# A minibinder against a TLDc domain-containing protein

The target was a TLDc domain-containing protein from *Stylonychia lemnae*.

Target sequence: MEKDRPNYLEFRRLIDFHLEQISSIKTVKNKLLPITGETNLIYKASRDGYTASSFHQKCDNQGPTISFILSEPGQVFGGYTSISWTSPGAYIEDAAAFIFNLTKNSLHNQYQNFEKGVIHNHTNLMIFGRGHDIFINNNCNYDNAYNTCDLGGTYMPPQGLKFRDSQAQEYLAGTYCFKVIEIEVYQVKS

Starting binder sequence: MIELTEKQLEALEELKEVYKELVKQGKMKEFMKKFRDFVEKILGMEWDELSEDINDFKDFFES

Modelled complex:
Amino acid sequence: MEKDRPNYLEFRRLIDFHLEQISSIKTVKNKLLPITGETNLIYKASRDGYTASSFHQKCDNQGPTISFILSEPGQVFGGYTSISWTSPGAYIEDAAAFIFNLTKNSLHNQYQNFEKGVIHNHTNLMIFGRGHDIFINNNCNYDNAYNTCDLGGTYMPPQGLKFRDSQAQEYLAGTYCFKVIEIEVYQVKS
Amino acid sequence: MIELTEKQLEALEELKEVYKELVKQGKMKEFMKKFRDFVEKILGMEWDELSEDINDFKDFFES
């Protein structure tokens, strides 16, 4: 944690900035995250634990949520789903789901494999997309947790990149497989 | 754990030895690519079908 302090401060700054825009009832020019509502913190990995069970205990059946992830390389990224998280294994279509990178200021909407926008498994934390565009596994703060990103399966990669390009795999978290430093999940009530 | 043929199990045991070597070198990214190849080419599964089973494989590699 001490070696990650500058990245953690930037994580806090980015989240607070975007949460303020989400909660604003006024029109915000160039708003990155296309949702509006009151936000309530329901899960924080450093407080509640880095396990699948702690995530589901706090996040299941809570309605729409936006999740923010800080990777060890220092990227701040995440996703929004309008469907409550649950524990049964299932691919869930959620036309409203999107993922993003706040560090790079990019939004990634679904462009294919829409039936697999969000995946629910009791043995993992959050999963977005076929491929999986974002995959956060149990004990996600360990070096060998098997967290991965593979942008382009369901969610649009940056222009000029495609699914399974190394640059697309490294885009969200800074590397293909990574340690998670922090997760914050907010309930979003319109 | 997924039921494996004898040939698939032999390939999995080989992958476990690769895991030990690559993790010792800090090359988790390289291991994950080899693991994905095993799942797709040897097991004939899509990588994203592994979500429920990934921790069983992780436990095997670390045993």

All structures and effects described here came from computational prediction, and none was measured.

## The third helix and the loop before it

Variant K58P, modelled against the target, showed a large loss in predicted affinity relative to the starting design, which served as the first reference. Lys58, in the binder's third helix, had lain against the target's Asn144, Ala145 and Tyr146. The mutant could not be placed reliably on the target. Proline lacks both lysine's reach and a backbone amide hydrogen, so it may have removed packing and disturbed the helix.

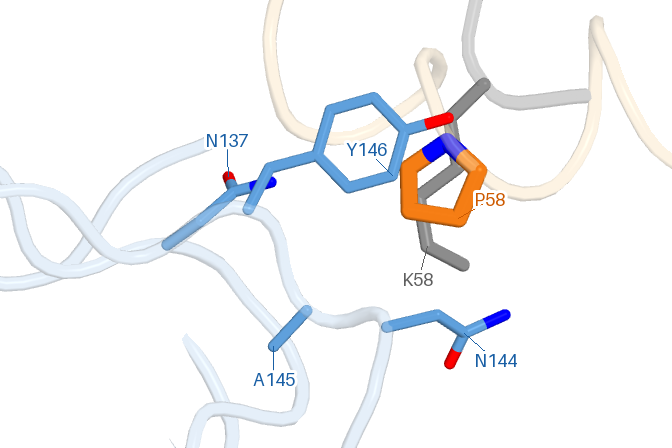
Close-up of K58P laid onto the reference pose near the target's Asn144, Ala145 and Tyr146, with the old side chain gray, the new one orange and target residues blue. These views use one predicted model apiece and draw its polar contacts as dashes; only those that persist from model to model count as bonds in the text.

With I54W and K58Y, the binder was expected to bind far less tightly. Its Ile54 had rested on the target's Phe135 and Tyr146, and its Lys58 shared the latter ring. No dependable binding mode emerged. Two large aromatic groups one helical turn apart may have crowded this surface, although either could have been responsible alone.

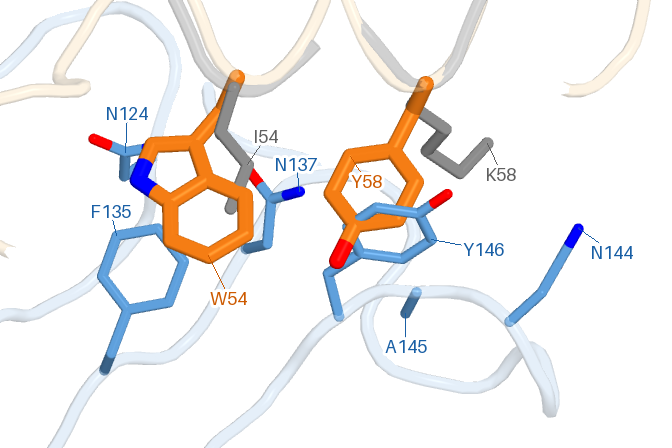
Close-up of I54W and K58Y laid onto the reference pose, with the target's Phe135, Asn144 and Tyr146.

Together, E46D and K58Q pushed predicted binding sharply downward. Glu46, in the binder's loop before the third helix, had formed a salt bridge with the target's Arg130. Aspartate kept the charge with less reach, while glutamine at 58 offered a shorter, neutral chain in place of the lysine lying on the target's Tyr146. The mutant's placement was too uncertain to show which change mattered.

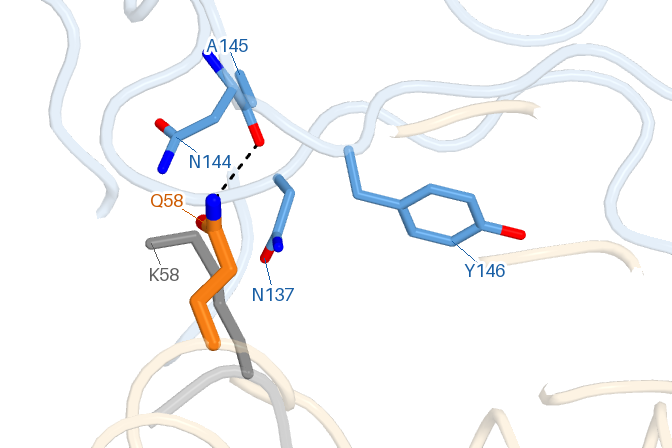
Close-up of K58Q with the target's Asn137, Asn144, Ala145 and Tyr146.

Applied to the reference, E52W strongly disfavored binding in the prediction. Glu52, in the binder's third helix, had only grazed the target's Gly89, Asn121 and Thr123, yet its replacement left no credible arrangement of the complex. So little contact was at stake that the loss more probably came from the bulk of the indole ring or the removal of the charge.

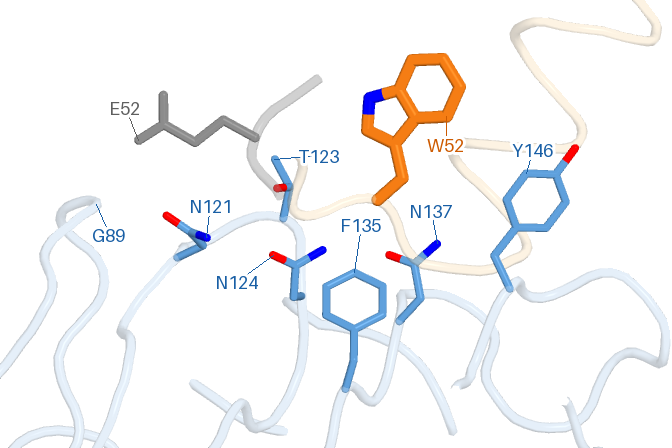
Close-up of E52W laid onto the reference pose near the target's Gly89, Asn121 and Thr123.

## Charged and aromatic contacts of the two binding helices

The variant carrying E40W and D48T showed a loss in computed affinity. Glu40, in the binder's second helix, had paired with the target's Arg164, whereas tryptophan found no lasting partner. In the third helix, Thr48 kept a backbone hydrogen bond to the target's Tyr91 and lay against Arg130, Gly131 and His132, but lacked Asp48's salt bridge to Lys116 and backbone bond to His132. Removing two acids that faced basic residues was a plausible cause.

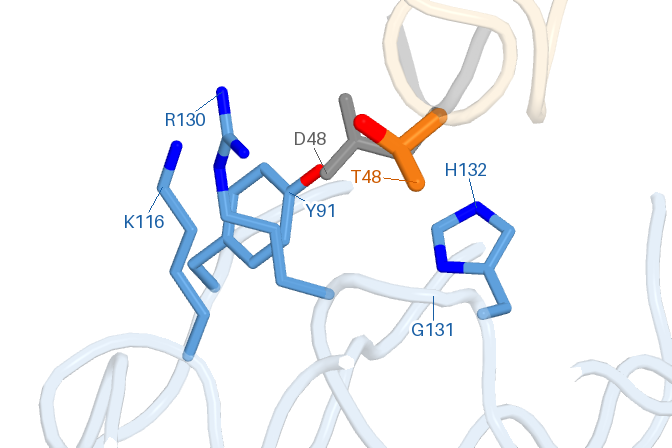
Close-up of D48T with the target's Tyr91, Lys116, Arg130, Gly131 and His132.

With F35E and E62D, the binder was predicted to bind much more weakly, and its position on the target became uncertain. Phe35, in the binder's second helix, had packed against the target's Tyr146, and Glu62, near the end of the third, had hydrogen-bonded to the target's Asn144. Burying a carboxylate where an aromatic ring sat is usually costly, though the shorter acid at 62 may also have contributed.

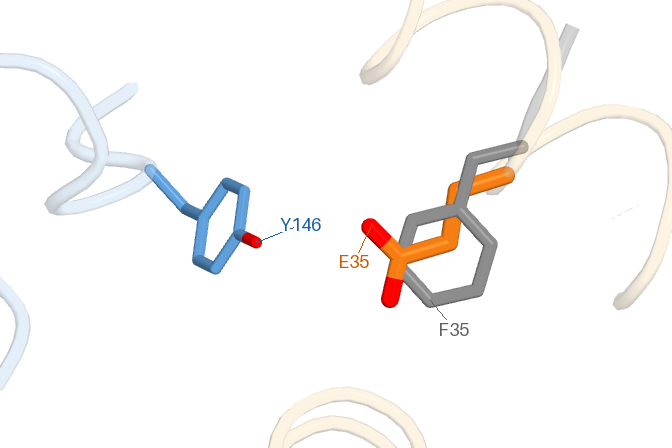
Close-up of F35E with the target's Tyr146.

## The margins of the interface

Y19H and I42T together moved predicted binding upward, and this mutant became the reference. Tyr19, in the binder's first helix, had brushed the target's Asn144 and Tyr146, and histidine brushed only Tyr146. Position 42, in the second helix, made no persistent contact with either side chain. The contacts did not explain the gain.

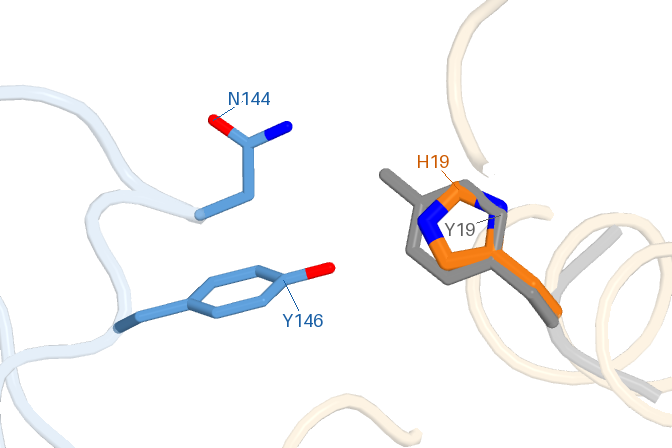
Close-up of Y19H with the target's Asn144 and Tyr146.

Applied to this reference, K33L favored binding in the model and was carried forward. Lys33, in the binder's second helix, had held no regular contact with the target, whereas leucine settled against the target's Tyr176. As the only mutation, it could be credited with the gain, probably because a compact hydrocarbon side chain covers an aromatic ring better than a mobile, charged one.

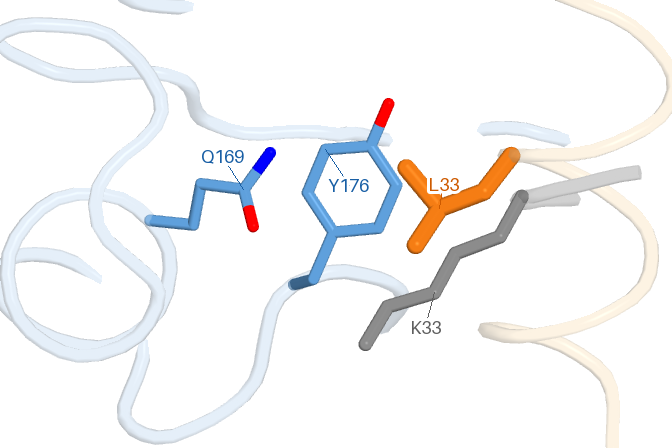
Close-up of K33L with the target's Gln169 and Tyr176.

## Around the target's Phe135 and Arg164

Variant R36K with S51V lost predicted affinity. In the binder's second helix, Lys36 stayed against the like-charged Arg164 of the target, as arginine had, and added a salt bridge to Asp150. In the third helix, Ser51 had hydrogen-bonded to the target's Asn121 and touched Phe135, while valine merely leaned on Asn121. The new salt bridge did not secure a gain, perhaps because the small hydroxyl side chain at 51 was worth more.

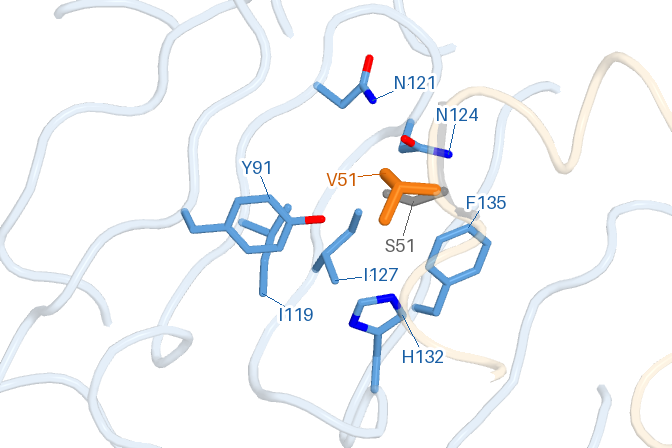
Close-up of S51V with the target's Asn121, His132 and Phe135.

With E40K and F61Y, the binder was expected to bind far less tightly. Lysine at 40 abolished the salt bridge to the target's Arg164 and brought a positive charge into its vicinity. Position 61, in the third helix, scarcely reached the target's Tyr146 with either ring. The binder's Glu46 and Asp48 also lost their salt bridges, to the target's Arg130 and Lys116 respectively. Charge reversal was the likelier cause, but it was not tested alone.

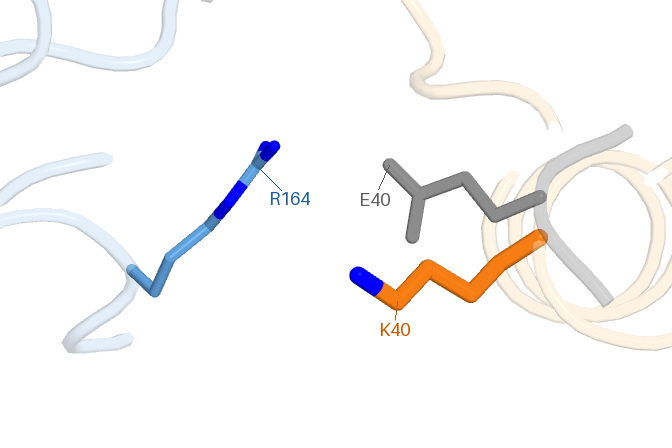
Close-up of E40K with the target's Arg164.

## The methionines facing the target's Tyr146 and Cys177

The pair H19Y and M32I sent predicted binding downward. The first mutation restored the original tyrosine and its marginal contacts. In the binder's second helix, Met32 had packed on the target's Tyr146 and Cys177, and isoleucine touched both as well as Thr148 and Tyr176. The wider contact did not account for the loss. The reversion may have undone an earlier benefit, or branched isoleucine may have fitted less well than flexible methionine.

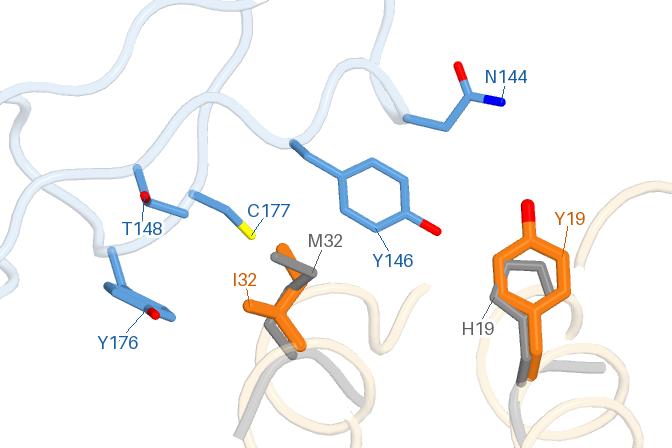
Close-up of M32I and H19Y with the target's Asn144, Tyr146, Thr148, Tyr176 and Cys177.

Applied to the reference, M28L was roughly neutral for predicted binding and was not retained. Met28, in the binder's second helix, had reached the target's Asn144, Tyr146 and Cys177, while leucine reached only Cys177. The binder's Lys58 and Glu62 picked up contacts with the target's Asn144, possibly compensating. Either hydrophobic side chain appeared adequate here.

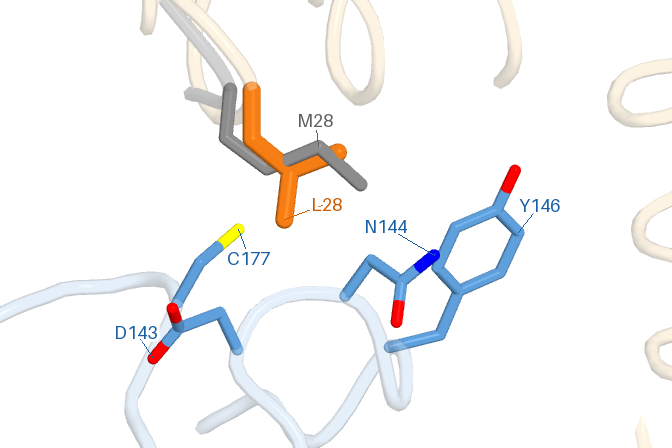
Close-up of M28L with the target's Asn144, Tyr146 and Cys177.

## Along the third helix and its approach

The variant combining E52P and E62Y gained predicted affinity and became the reference. The binder's Pro52 packed on the target's Asn121, as Glu52 had in the preceding reference. Tyr62 lay against the target's Asn144, which Glu62 had by then hardly reached. The binder's Ser51 also gained a hydrogen bond to the target's His132, although Met28 and Lys58 each gave up a contact. Proline may have fixed the local backbone favorably and tyrosine supplied a broader surface, but their contributions could not be separated.

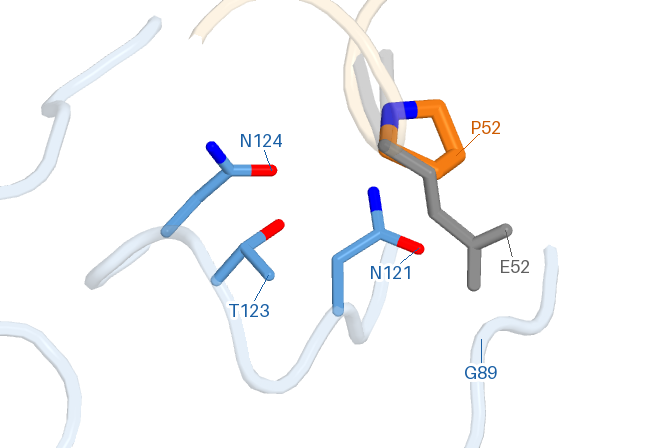
Close-up of E52P with the target's Gly89, Asn121, Thr123 and Asn124.

With E49Y and P52A, the binder was expected to bind less tightly. Position 49, early in the third helix, only skimmed the target's Tyr91 as either glutamate or tyrosine. Alanine at 52 reduced proline's packing on the target's Asn121 to a glancing contact with Asn121 and Thr123. This was consistent with a useful role for the proline ring, though the change at 49 could also have mattered.

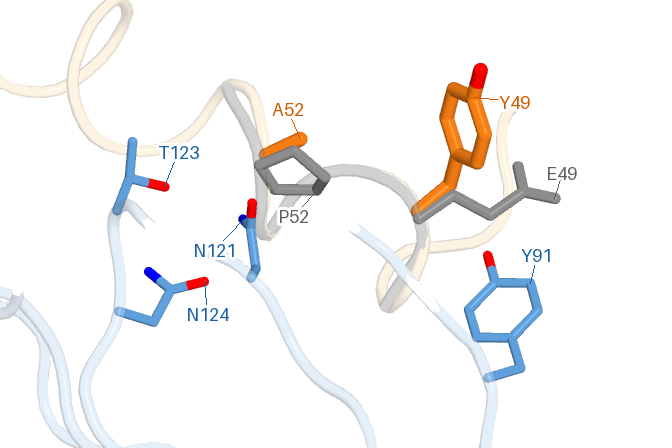
Close-up of P52A and E49Y with the target's Tyr91, Asn121, Thr123 and Asn124.

E40A with E49D pushed computed binding downward. The binder's Asp49 gained a hydrogen bond to the target's Tyr91, but Ala40 could not maintain the salt bridge with the target's Arg164. The binder's Arg36 left Arg164 and formed hydrogen bonds elsewhere, while Leu33 came off the target's Tyr176. Glu40 may therefore have helped organize its neighbors, in part by offsetting the repulsion between the two arginines.

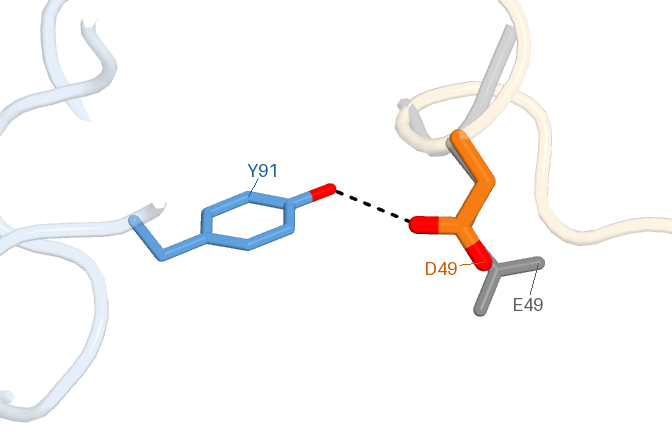
Close-up of E49D with the target's Tyr91.

Applied to the reference, F35L and E46Q disfavored binding in the prediction. The binder's Leu35 hardly reached the target's Tyr146, on which phenylalanine had rested. Glu46 had bridged both Lys116 and Arg130 of the target, whereas neutral glutamine kept only a hydrogen bond to Arg130. Both substitutions were conservative, yet one gave up aromatic packing and the other charge pairing, and either could explain the loss.

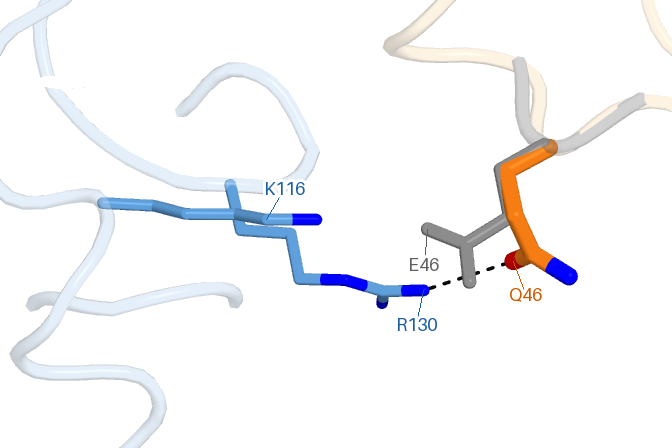
Close-up of E46Q with the target's Lys116 and Arg130.

Variant S51M with K58N showed a large loss in predicted affinity. The binder's Met51 lay against the target's His132 and Phe135 but lacked serine's hydrogen bond to His132. Asn58 still touched the target's Tyr146 and added hydrogen bonds to it and to the backbone of Asn144. Meanwhile, the binder's Glu46 parted from the target's Lys116, and Pro52 from Asn121. The larger residue at 51 may have displaced its neighbors, although every earlier mutant lacking Lys58 had also fared much worse.

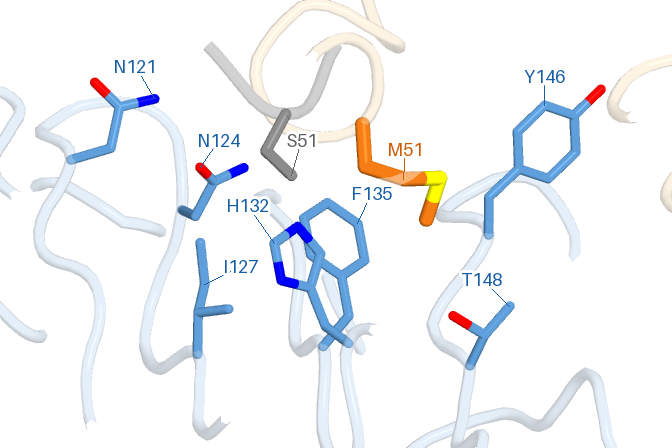
Close-up of S51M with the target's Asn121, His132, Phe135 and Tyr146.

With E49W and I54V, the binder was expected to bind less tightly, and it adopted a different pose. Where Glu49 had skimmed the target's Tyr91, Trp49 packed on the target's Phe135, hydrogen-bonded to Asn124 and made a backbone bond to His132. The binder's Val54 lost isoleucine's hold on the target's Phe135 and Tyr146. The new contacts thus belonged to a rearranged interface that apparently served less well.

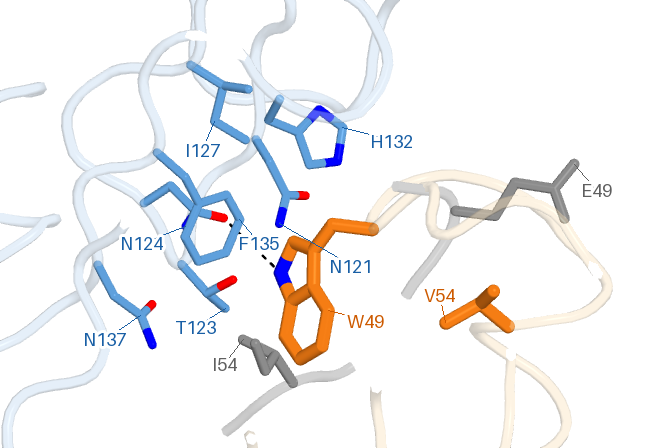
Close-up of E49W and I54V with the target's Asn124, His132 and Phe135.

## The interface as a whole

The best design carried Y19H, K33L, I42T, E52P and E62Y. Its predicted binding was far better than that of the starting design, and its interface was modelled with confidence.

Final binder sequence: MIELTEKQLEALEELKEVHKELVKQGKMKEFMLKFRDFVEKTLGMEWDELSPDINDFKDFFYS

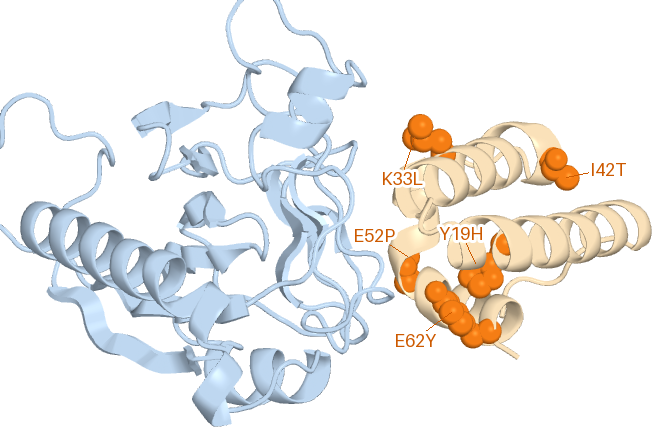
The final complex, with the target pale blue, the binder pale orange and the side chains that differ from the start as orange spheres.

The predictions favored a nonpolar surface around the target's Tyr146, supplied by the binder's Met28, Met32, Phe35, Ile54 and the long chain of Lys58, and extending to the target's Cys177 and Phe135. Leucine was tolerated at 28 and improved on lysine at 33, where it covered the target's Tyr176. Around this core, the preferred designs kept binder acids opposite target bases, with Glu40 facing Arg164 and Glu46 facing Lys116 and Arg130. The binder's Asp48 and small Ser51 hydrogen-bonded around the target's His132. Its Lys29 paired with the target's Glu170 and its Asn55 bonded to Thr123 and Asn137, though neither was varied. Pro52 with Tyr62 was favored as a pair, as was His19 with Thr42.

The predictions argued most directly against proline at binder position 58 and tryptophan at 52. Less certainly, because these mutations came in pairs, they disfavored removing the acids at 40, 46 or 48, enlarging Ser51, and replacing Met32, Phe35, Ile54 or Lys58. Added contacts brought no predicted benefit in mutants that also gave up established packing or charge pairs.